# Tuning a nanobody against an acyl-CoA thioester hydrolase

The target is an acyl-CoA thioester hydrolase: MTVIYHTPLSPDQQRAAGMPTPQPLAMADQVRFSDLDTNNHVNNTVYFEWFERLRIRYTQSLVERGLIDSPGPRVVIRSGSIRYLQEMLEREDYIVTCRCTSFRNTSYALAQEVWVGRELRATFECILVLLERDGSGRYPLPDRLKQYFEQTENARPEG

The starting nanobody, numbered sequentially rather than by an antibody scheme: EVQLVESGGGLVQAGGSLRLSCAASGFTFEFYFMGWYRQAPGKQRVVVASIAGNGSTKYANSVKGRFTISRDNAKNTVYLQMNSLKPEDTAVYYCARSYDLELRSVDSWGQGTQVTVSS

The structures and binding outcomes here are all predictions, with no affinity measurements behind them.

## Trial 1: R104G

With R104G in CDR3, the modelled interaction gets stronger, and this variant becomes the current lead. The arginine rested against target T7, whereas glycine only brushes T7, P8 and Q13. The gains come elsewhere: binder E102 forms a salt bridge with target R57, and binder D107 meets target P11. Shedding a long side chain may let the loop settle more favorably.

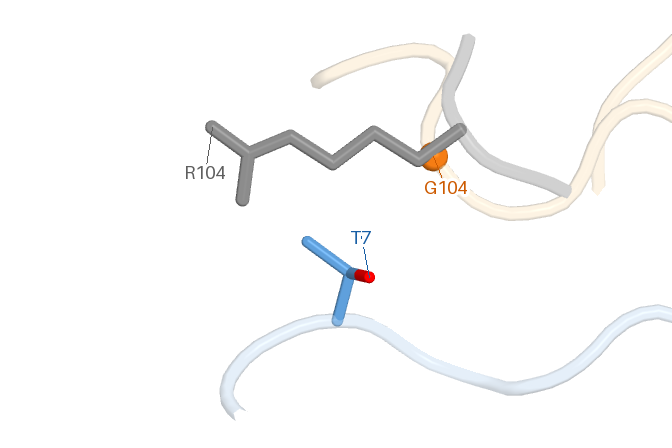
R104G beside target T7, with the old side chain in gray, the new residue in orange and the target in blue. Only one of the repeated predictions is pictured each time, with dashes for its possible hydrogen bonds; the description keeps to bonds found in a majority of the models.

## Trial 2: F31D and Y99H

Combining F31D in CDR1 with Y99H in CDR3 makes the modelled interaction much weaker. Binder F31 lay against target L67, Q147 and Y148 and made a backbone hydrogen bond to R65, while binder Y99 touched target P11. The variant cannot be placed reliably. A charge facing leucine and tyrosine is a plausible cost, though either mutation could be responsible.

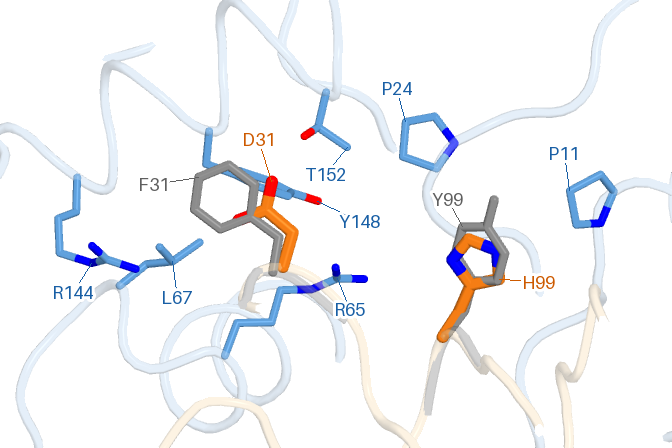
F31D and Y99H laid onto the earlier pose, near target P11, R65, L67 and Y148.

## Trial 3: Y99W and E102W

Y99W and E102W, both in CDR3, strengthen the modelled interaction and are carried forward. Where tyrosine touched target P11, W99 lies against P24 and T152 and makes a backbone hydrogen bond to R65. Binder Y32 now reaches target T152 too. Binder W102 stays against target R57 but gives up the salt bridge. The broader ring at 99 may span its site better, although this pair cannot assign the credit.

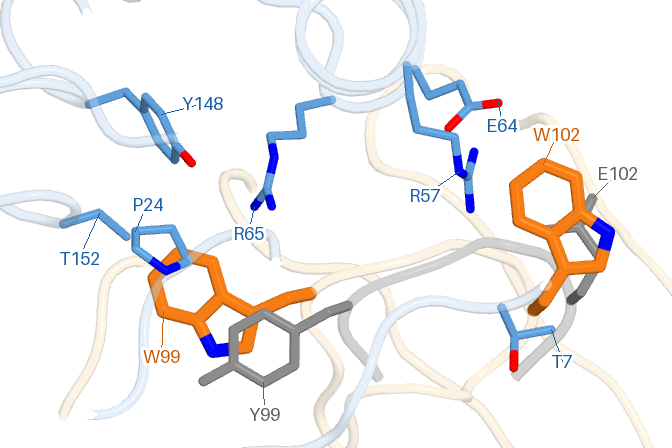
Y99W and E102W among target P24, R57, R65 and T152.

## Trial 4: E30S and W102L

After E30S in CDR1 and W102L in CDR3, the modelled interaction is essentially unchanged, so the current lead stays. Serine loses E30's salt bridge to target R144 and only grazes target R65. Leucine gives up the tryptophan's contact with target R57 and finds no lasting partner. Neither lost contact appears essential.

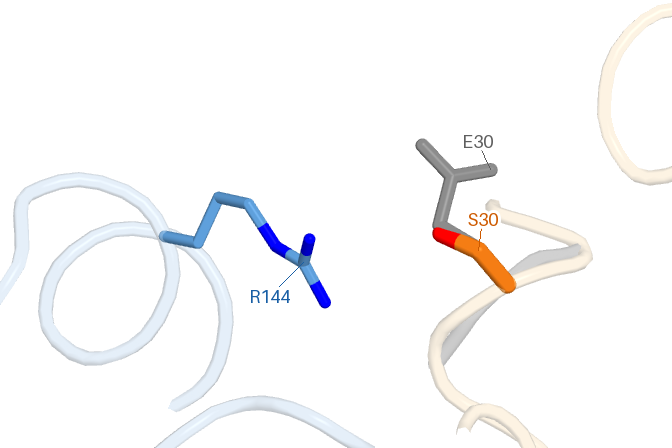
E30S beside target R144.

## Trial 5: A52G and D100S

A52G in CDR2 and D100S in CDR3 leave the modelled interaction about level, and neither is kept. Glycine retains little of alanine's contact with target E64. Serine sits against target P8 as aspartate did, although binder S105 loses its own contact with that proline. Position 100 seems able to manage without a negative charge.

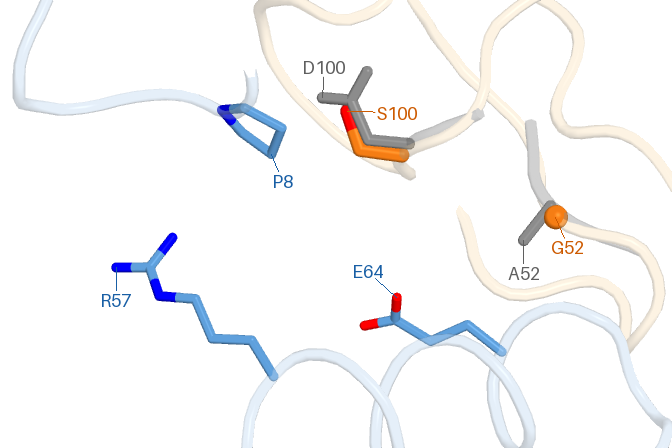
D100S and A52G with target P8, R57 and E64.

## Trial 6: D100G

D100G alone weakens the modelled interaction sharply. The side chain that met target P8 is gone, and no dependable binding arrangement emerges. Since serine was tolerated in the previous pair, this position may need at least a small side chain, either to touch the proline or to restrain the loop.

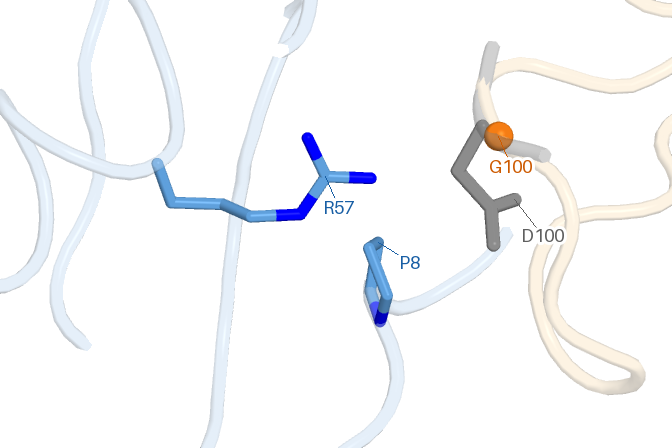
D100G near target P8 and R57.

## Trial 7: W99F and L103M

With W99F and L103M in CDR3, the modelled interaction gets far weaker. Phenylalanine touches target P11, as the original tyrosine did, and loses tryptophan's contacts with P24, T152 and R65. Binder Y32 leaves target T152, and binder S105 trades its hydrogen bond to the target L9 backbone for contact with S10. Neither residue at 103 engages the target consistently, which makes the smaller ring the likelier cause.

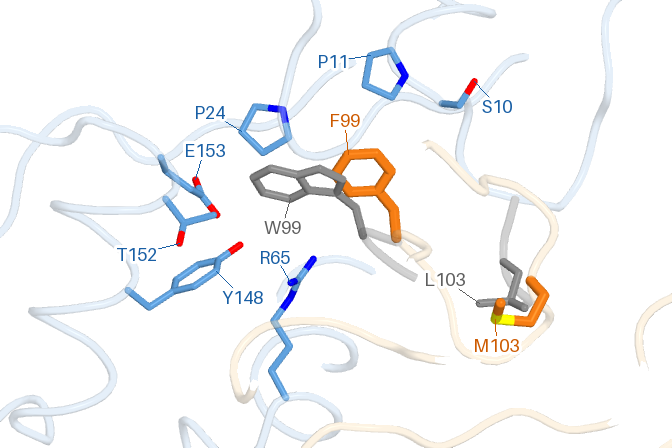
W99F and L103M, with target P11, P24, R65 and T152.

## Trial 8: W102E and L103M

Pairing W102E with L103M gives a stronger modelled interaction, and both enter the current lead. The restored glutamate recovers its salt bridge to target R57 and also touches T7. A carboxylate is a natural partner for arginine, so this may explain the gain. Binder M103 has no persistent target contact, but an indirect contribution remains possible.

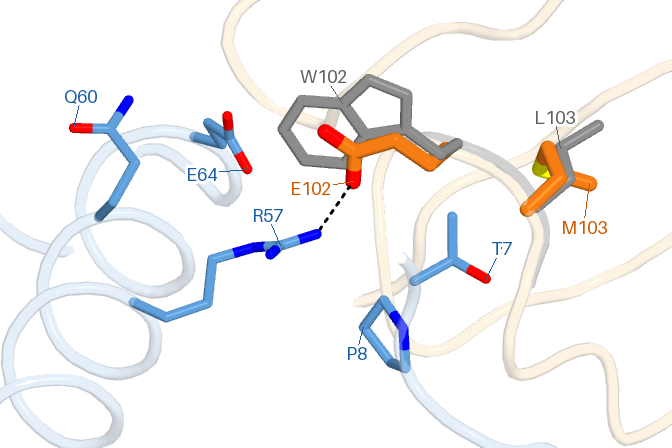
W102E and L103M, with target T7, P8, R57, Q60 and E64.

## Trial 9: E30Y and G53R

E30Y in CDR1 and G53R in CDR2 greatly weaken the modelled interaction. In the current lead, E30 only skims target R65 and R144, while G53 shares a backbone-to-backbone hydrogen bond with target E64. The variant's placement is uncertain. Arginine may crowd that close backbone approach, but its effect cannot be separated from the tyrosine's.

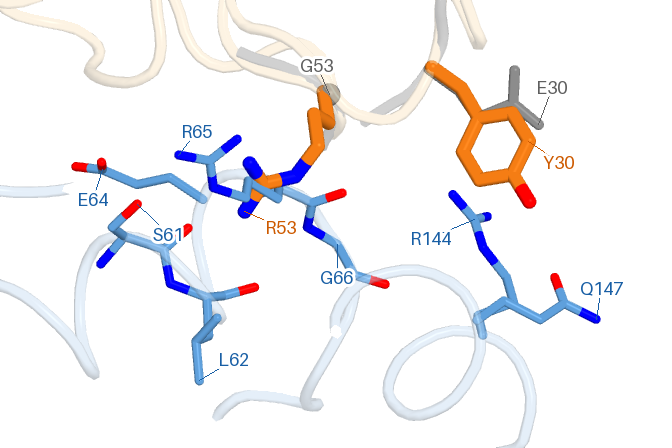
G53R and E30Y superimposed on the earlier pose, near target E64, R65 and R144.

## Trial 10: E30W and W99S

Under E30W and W99S, the modelled interaction becomes much weaker, with no trustworthy pose to inspect. Serine is probably too small to replace W99 against target P24 and T152. The added bulk at binder position 30, previously in only faint contact with target R65 and R144, could also contribute.

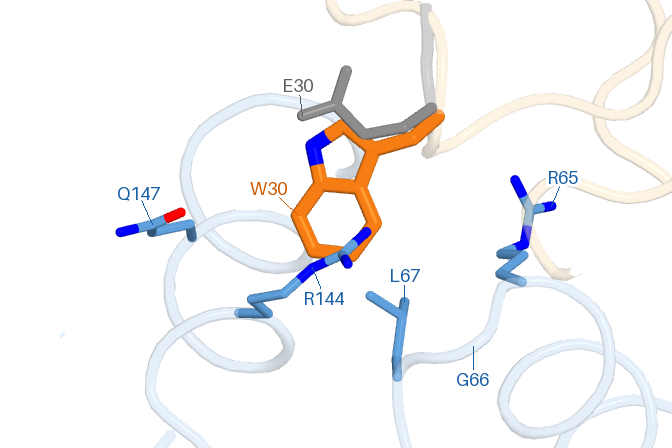
E30W laid onto the earlier pose, beside target R65, L67, R144 and Q147.

## Trial 11: A52N and G104S

A52N and G104S together leave the modelled interaction far weaker. Asparagine keeps alanine's contact with target E64 and adds a hydrogen bond to its backbone, but binder G53 and N54 lose their bonds to the target backbone at V63 and E64. In CDR3, S104 bonds to the backbone of target P8, replacing glycine's backbone bond with target S10. Either larger residue may displace a better arrangement, even while making a new hydrogen bond.

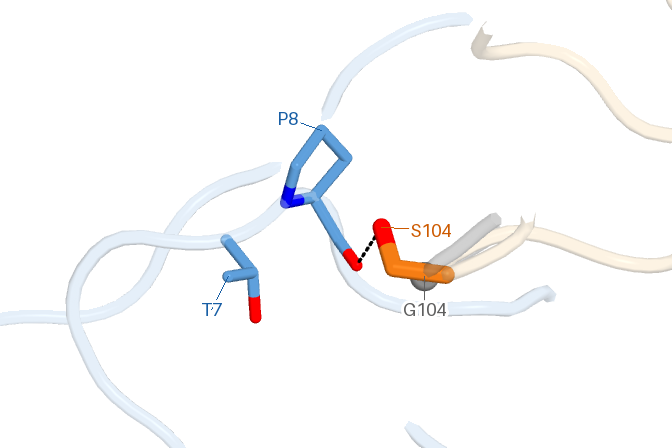
G104S next to target T7 and P8.

## Trial 12: F33Q

The CDR1 mutation F33Q makes the modelled interaction much weaker. Phenylalanine lay against target E64 and R65, and the variant has no reliable placement. Although both target residues are charged, their side chains have hydrocarbon stretches, which a flat ring probably covers better than a flexible, polar glutamine.

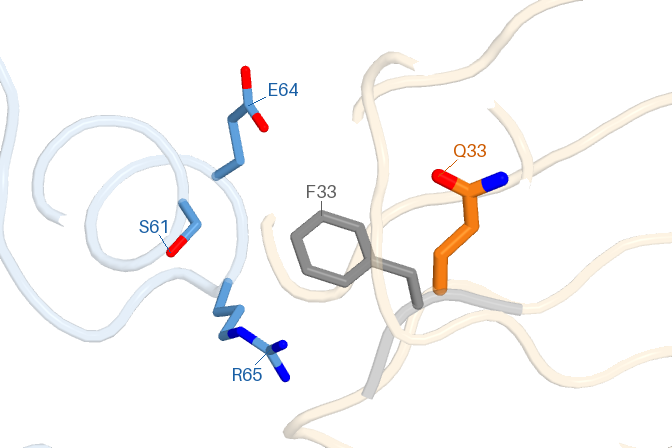
F33Q beside target S61, E64 and R65.

## Trial 13: D100W

With D100W, the modelled interaction weakens steeply. Tryptophan keeps the contact with target P8 and reaches L25, R57 and S61, while binder E102 also gains P8. However, binder Y32 leaves target T152, binder L101 leaves target E64, and binder G104 loses its bond to target S10. The large ring seems to win contacts by pushing its neighbors out of position.

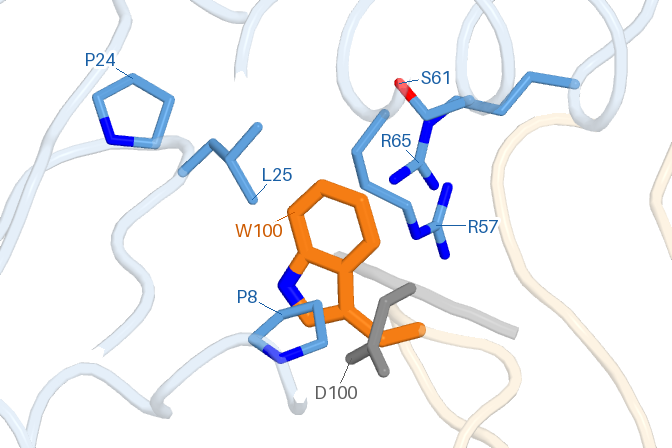
D100W among target P8, L25, R57 and S61.

## Trial 14: W99L

W99L produces a far weaker modelled interaction. Where tryptophan sat against target P24 and T152, leucine merely grazes L9, P11, P24 and R65. Binder Y32, L101 and G104 lose the same contacts as in the previous trial, and a new hydrogen bond from binder S105 to the target P8 backbone does not compensate. This single mutation suggests that position 99 needs tryptophan's size and shape, beyond simple hydrophobicity.

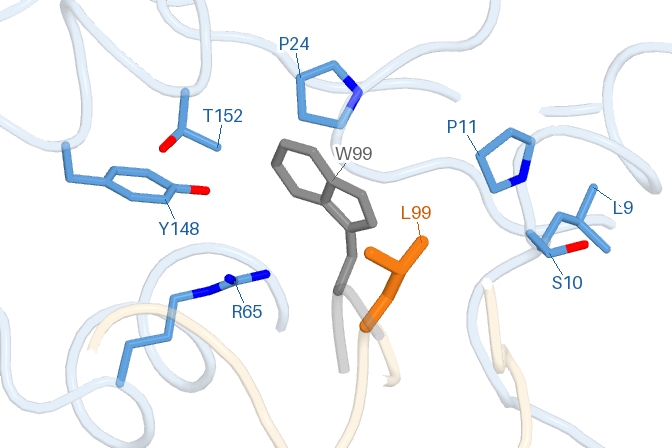
W99L with target L9, P11, P24, R65 and T152.

## Trial 15: L101D

L101D in CDR3 greatly weakens the modelled interaction. Leucine rested against target E64, and the variant finds no convincing pose. Aspartate removes nonpolar surface and would put a negative charge near that glutamate, so lost packing and repulsion are both plausible causes.

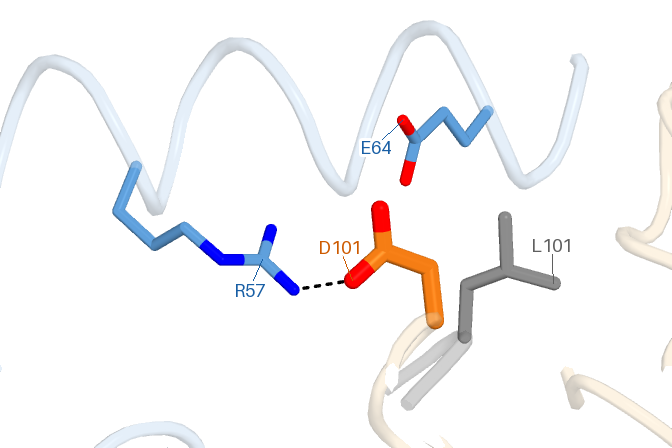
L101D near target R57 and E64.

## The resulting design

The best design is the lead from trial 8, whose modelled interaction is much stronger than the starting nanobody's. It carries Y99W, L103M and R104G, with position 102 back at its original glutamate.

Its sequence: EVQLVESGGGLVQAGGSLRLSCAASGFTFEFYFMGWYRQAPGKQRVVVASIAGNGSTKYANSVKGRFTISRDNAKNTVYLQMNSLKPEDTAVYYCARSWDLEMGSVDSWGQGTQVTVSS

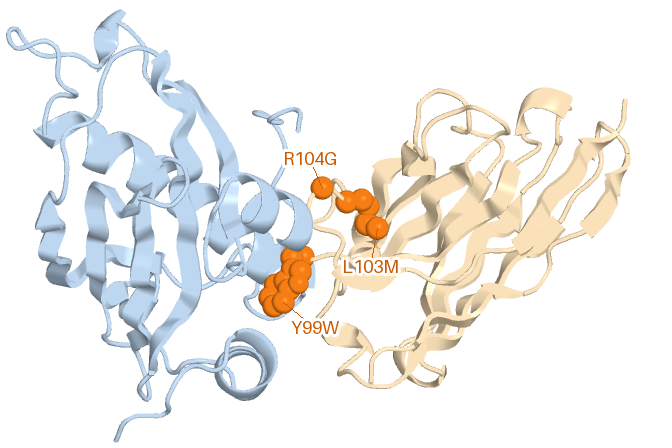
The final complex, with the target in pale blue, the binder in pale orange and the side chains that differ from the start as orange spheres.

## What this target wants from a binder

The predictions favor aromatic side chains at the heart of the interface: binder W99 against target P24 and T152, and binder F33 against target E64 and R65. Binder F31, beside target L67 and Y148, probably belongs with them, though it was changed only in a pair. They also favor a nonpolar residue at binder 101 against target E64 and, less certainly, glutamate at binder 102 facing target R57.

Elsewhere, the models prefer compact residues. Binder position 100 suits aspartate or serine against target P8, but neither glycine nor tryptophan. Small residues at binder 52 and 53 appear to let G53 and N54 bond to the target backbone around E64, and glycine at binder 104 allows a backbone bond to target S10. Binder positions 30 and 103 contribute little direct contact in the final model.

For predicted binding, the things to avoid are shrinking the aromatic anchors, putting an acid at binder 101, and adding bulk where the two backbones meet, even when it creates new contacts.